# A nanobody against FixJ, substitution by substitution

The target is the transcriptional regulatory protein FixJ from Rhodospirillales, or possibly one domain of it: MPAALVVDDDPDIRRLLRRLLHQRGWSVREAASGGEGVAAVRDSRPDLLFTDIFMSGGTGIDLLHALAPHRAGLTVVVMSGDSHHDGIDQFQLALSLGASATLPKPFDAAMIDAILQAHLPR

The starting nanobody is: QVQLVESGGGLVQPGGRLRLSCAASGFTFNIRSMQWYRQSPGTERELVAAIYIVWDIIDYGDSVKGRFTISRDNAKTTVYLEMNSLKPEDTATYYCSAWQDGRTYWGRGTQVTVSS

The site is largely helical. One stretch of the target presents Gly34, Gly35, Val38 and Arg42, and another presents Ile61, Asp62, Leu63, His65 and Ala66. Leu97 and loop residues 57–59, Pro69 and His70 complete the surface.

All structures and binding outcomes here are computed, and none has been tested by experiment. Numbering is sequential along each chain and follows no antibody scheme. Each design is compared with the parent sequence, meaning the best so far.

## CDR1 and CDR2 across the target helices

S33A is predicted to be favorable for binding. The binder's Ser33 hydrogen-bonds to target His65, whereas alanine only grazes it, and binder Val54 now packs against target Asp62. Dropping the hydroxyl may let the neighboring loop settle closer. This design becomes the parent sequence.

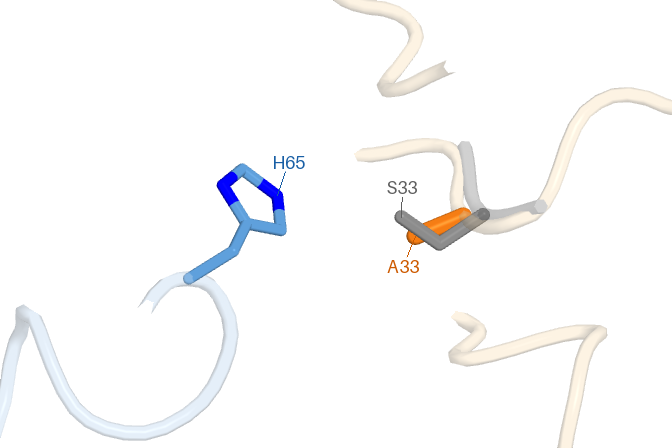
S33A beside target His65, with the old side chain in gray, the new one in orange and target residues in blue. Only one of the repeated predictions is pictured each time, with dashes for its possible hydrogen bonds; only those that persist from model to model count as bonds in the text.

What I58T with D59L does, basically, is reduce predicted binding sharply. In the parent, the binder's Ile58 backbone hydrogen-bonds to target Arg42, while its Asp59 forms a salt bridge with Arg42 and a hydrogen bond with His70. The variant has no reliable docking position. Leucine can make neither polar interaction, though threonine may share the blame.

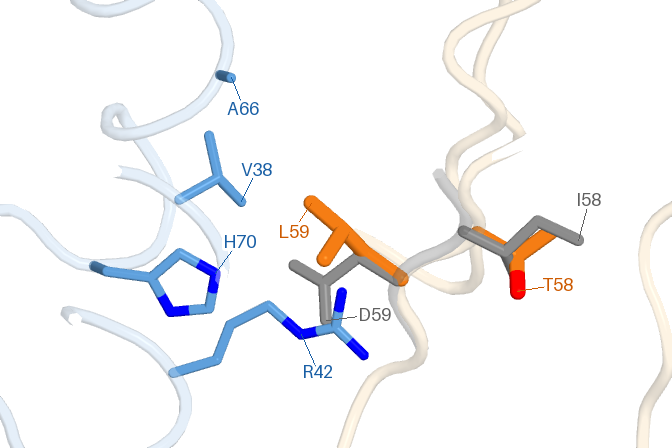
I58T and D59L overlaid on the parent's pose, with target Val38, Arg42, Ala66 and His70.

Carrying R32Y, the binder is greatly impaired in predicted binding relative to the parent. Its Arg32 packs against target Asp62 and forms a salt bridge with it. With tyrosine, no convincing complex emerges, plausibly because an uncharged ring cannot replace that ion pair.

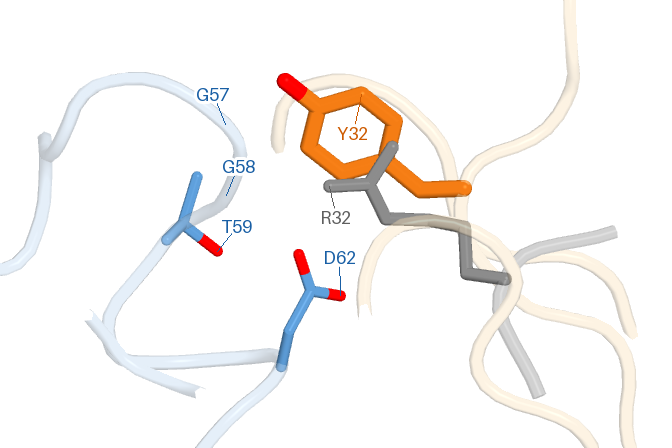
R32Y near target Gly57, Gly58, Thr59 and Asp62.

R32K with W55V is predicted to be strongly unfavorable. Lysine keeps the charge facing target Asp62, yet the binder's placement becomes uncertain. Binder Trp55 normally covers target Gly34, Gly35, Val38, Asp62, Leu63 and Ala66. Glycines leave room for a flat ring that valine probably cannot fill, but the two substitutions are not separated.

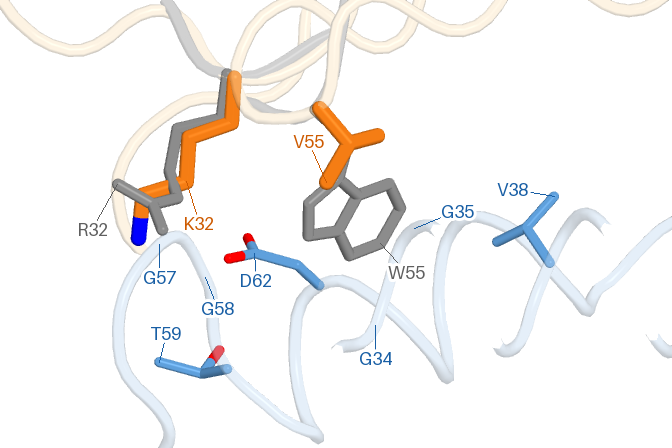
R32K and W55V overlaid on the parent's pose, with target Gly34, Gly35, Val38 and Asp62 among the residues drawn.

A33V reduces modelled binding by a wide margin. Valine packs against target His65, which alanine only brushes. Elsewhere, however, the binder's Val54 loses target Asp62, its Ile57 loses Val38, and its Asp59 loses the hydrogen bond to His70. The branched side chain seems to prop CDR2 away.

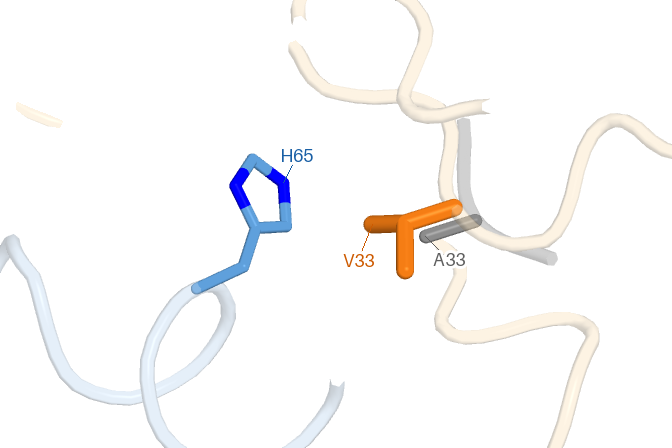
A33V beside target His65.

With V54G and D59S, the binder is severely impaired in computed binding, and its position is unresolved. Glycine removes the side chain that rests on target Asp62, and serine removes the charge that pairs with target Arg42. Either loss could be responsible.

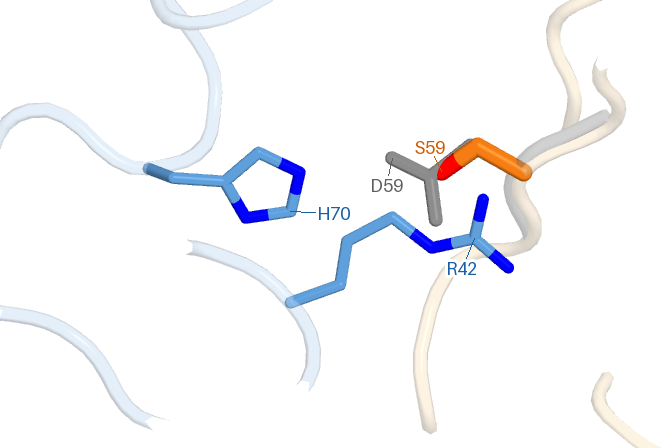
D59S overlaid on the parent's pose, with target Arg42 and His70.

A33N is highly unfavorable for predicted binding. Like alanine, asparagine only skims target His65, and it also brushes Asp62. Meanwhile, binder Gln35 loses its hydrogen bond to His65 and binder Ile57 leaves target Val38. Polar and nonpolar enlargements both hurt, suggesting that space at position 33 is tight.

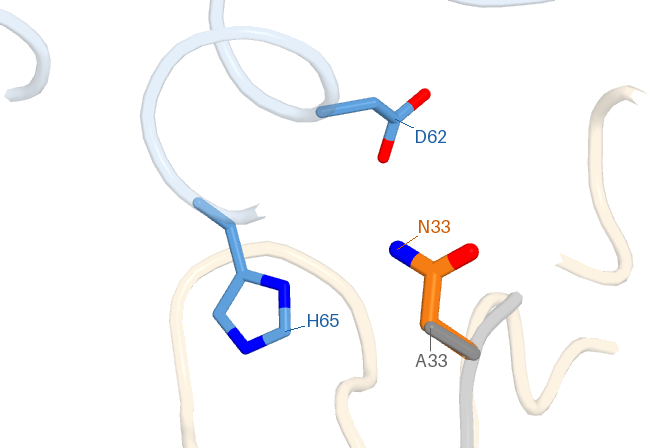
A33N beside target Asp62 and His65.

What Y52D with I58G does is cut expected binding steeply, leaving no dependable pose. The binder's Tyr52 packs on target Ala66, a small nonpolar surface poorly suited to aspartate. Glycine at 58 may also loosen the backbone that bonds to target Arg42.

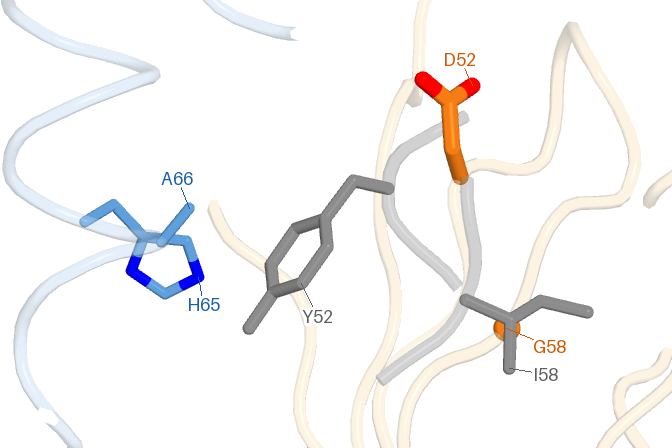
Y52D and I58G overlaid on the parent's pose, with target His65 and Ala66.

Carrying V54R and W55Y, the binder is much weaker in predicted binding, with an uncertain orientation. Binder Val54 lies against target Asp62, so arginine might seem suitable, but it is far longer and binder Arg32 already pairs with that acid. Tyrosine may also cover the target's glycine patch less fully than Trp55.

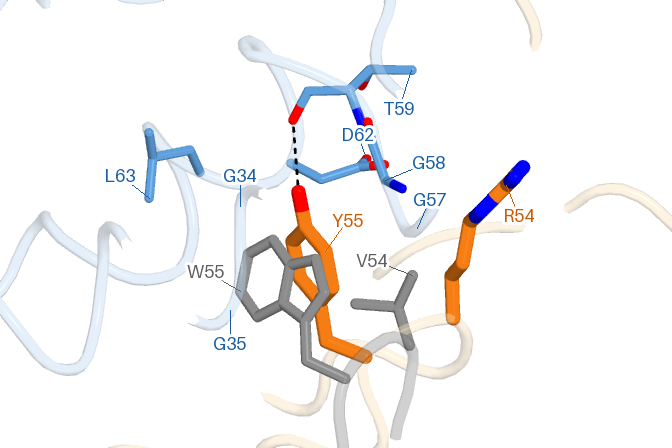
V54R and W55Y, with target Gly34, Gly35, Asp62 and Leu63 among the residues drawn.

## CDR3 and the neighboring loops

I57V with T104D is favorable for modelled binding. The binder's Ile57 packs on target Val38, whereas valine just grazes Gly35. In CDR3, Thr104 scarcely reaches target His65, but aspartate hydrogen-bonds to it. That bond is a plausible source of the gain, although neither substitution is tested alone. Both join S33A in the new parent sequence.

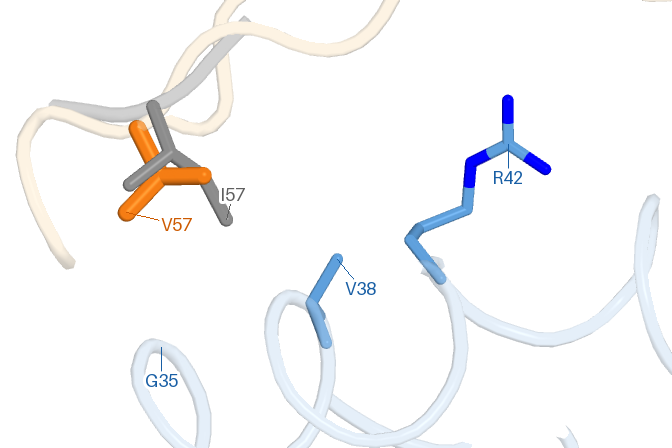
I57V near target Gly35, Val38 and Arg42.

R32W with D59N lowers predicted binding drastically, and no trustworthy complex forms in the model. Both binder positions lose the charge needed for their salt bridges, to target Asp62 and Arg42 respectively. Asparagine keeps roughly the shape of aspartate, but its own effect is hidden by the accompanying tryptophan.

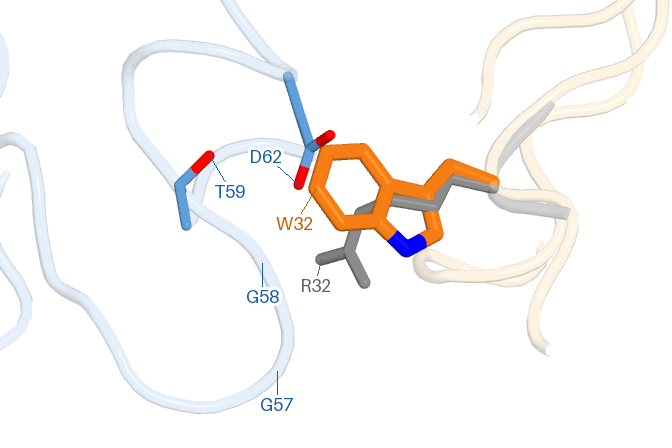
R32W overlaid on the parent's pose, with target Gly57, Gly58, Thr59 and Asp62.

Carrying F29S and Q100S, the binder is essentially unchanged in predicted binding. Neither position makes lasting contact with the target before or after, which probably explains the tolerance. The parent is kept.

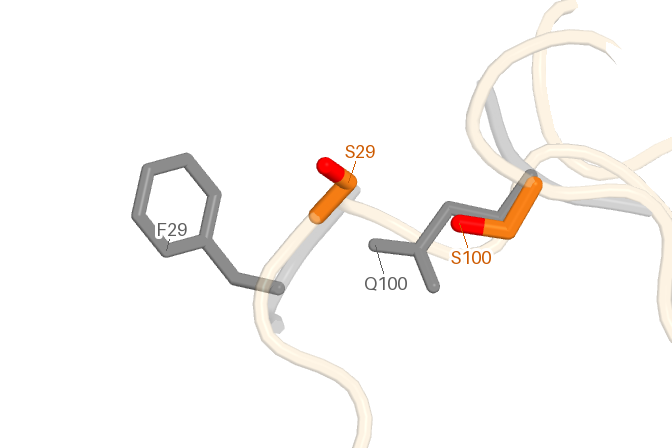
F29S and Q100S, with the parent overlaid on the new pose and no target residue close enough to draw.

N30D with V54I is about neutral for computed binding. Binder position 30 stays clear of the target, and isoleucine at 54 packs against target Asp62 as valine does. The extra carbon brings no evident gain, so neither substitution is retained.

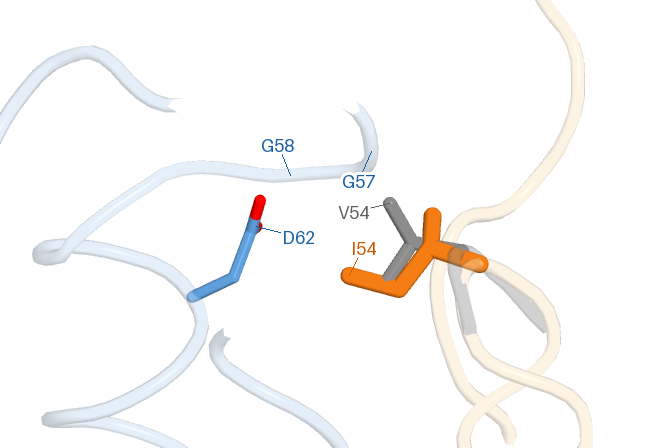
V54I near target Gly57, Gly58 and Asp62.

## The loops around target Asp62 and Arg42

What R32L does, basically, is reduce predicted binding heavily. Leucine hardly reaches target Asp62, the salt bridge disappears, and binder Val54 also loses its packing there. Together with R32Y, this suggests that arginine's charge and reach help seat both loops.

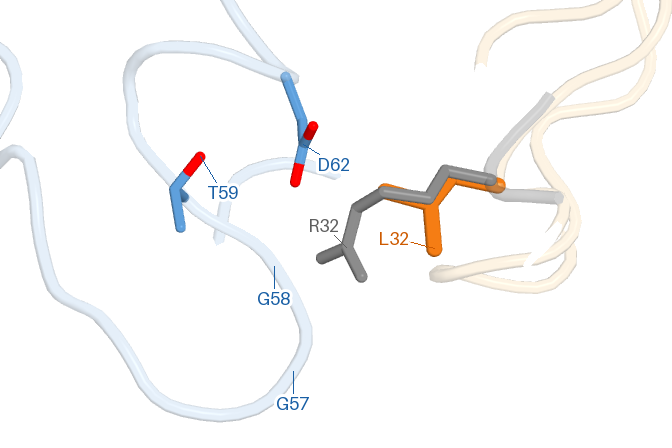
R32L near target Gly57, Gly58, Thr59 and Asp62.

With N30S, the binder is about level with the parent in expected binding. Neither asparagine nor serine holds a contact with the target, and the parent stands.

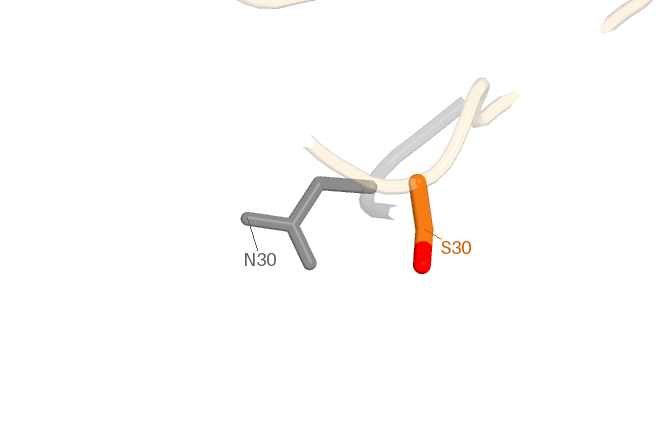
N30S, with no target residue close enough to draw.

V57P with D59P is very unfavorable for predicted binding and leaves the pose undetermined. Binder Val57 only brushes target Gly35, but Asp59 engages both Arg42 and His70. Beyond removing that carboxylate, two prolines restrict the backbone and may distort this part of CDR2.

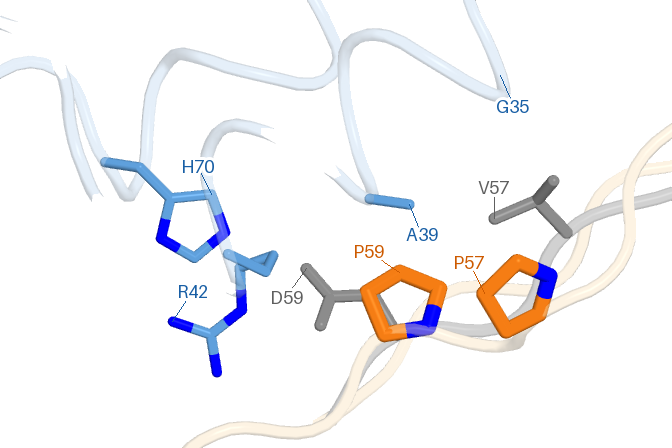
V57P and D59P overlaid on the parent's pose, with target Gly35, Ala39, Arg42 and His70.

## CDR1 and CDR3 side chains

F29S alone leaves modelled binding much as it was and is not retained. Neither side chain engages the target steadily. Since the earlier pairing with Q100S is also neutral, binder position 100 appears tolerant too.

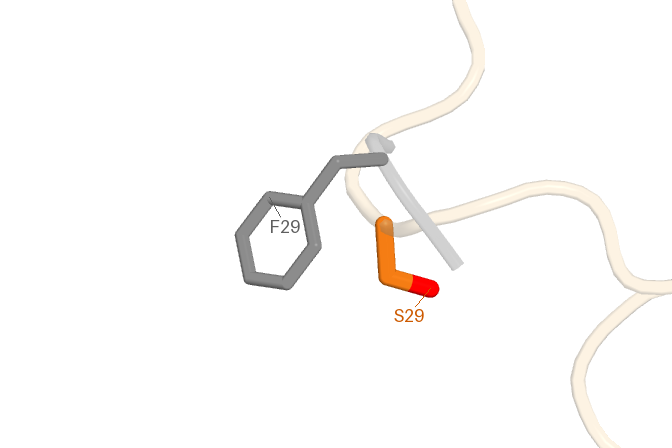
F29S, with the parent overlaid on the new pose and no target residue close enough to draw.

Carrying W99T, the binder is profoundly impaired in predicted binding. Its Trp99 packs against target Ile61, Asp62, His65 and Leu97 and hydrogen-bonds to Asp62. With threonine, the binder cannot be placed reliably, probably because so small a side chain cannot span this partly hydrophobic surface.

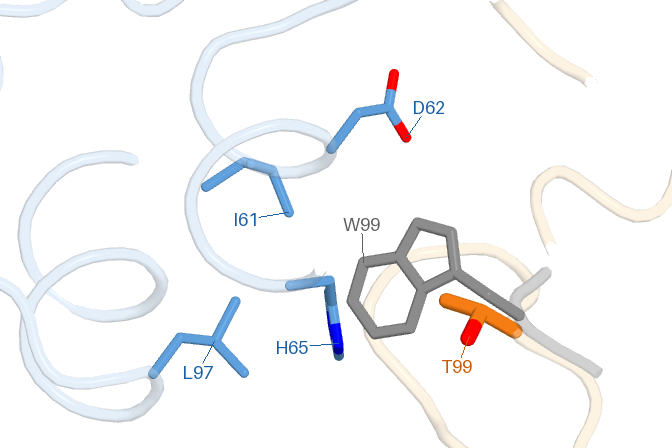
W99T with target Ile61, Asp62, His65 and Leu97.

## The interface as a whole

The best design carries S33A, I57V and T104D: QVQLVESGGGLVQPGGRLRLSCAASGFTFNIRAMQWYRQSPGTERELVAAIYIVWDVIDYGDSVKGRFTISRDNAKTTVYLEMNSLKPEDTATYYCSAWQDGRDYWGRGTQVTVSS

Its interface is modelled with confidence, and its predicted binding is far better than that of the starting nanobody.

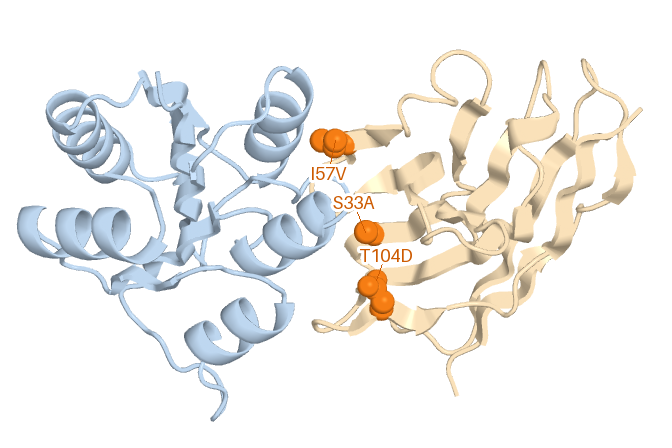
The final complex, with the target in pale blue, the binder in pale orange and side chains that differ from the start as orange spheres.

The predictions favor a binder with two large aromatic side chains, Trp99 over target Ile61, His65 and Leu97, and Trp55 over the Gly34–Gly35 patch. Binder Tyr52 and Val54 add packing on target Ala66 and Asp62, and framework Leu47 meets target Pro69.

They also favor complementary charges: binder Arg32 opposite target Asp62, and binder Asp59 opposite target Arg42, which in the final model also pairs with the binder's own Asp62. Target His65 takes hydrogen bonds from binder Gln35 and Asp104. Position 33 does best with alanine, while 29, 30 and 100 tolerate the replacements tried.

The changes to avoid, on these predictions, are enlarging binder position 33, removing the charge at 32 and shrinking Trp99. Replacing Tyr52, Trp55, Ile58 or Asp59 also looks risky, though that evidence comes only from paired substitutions.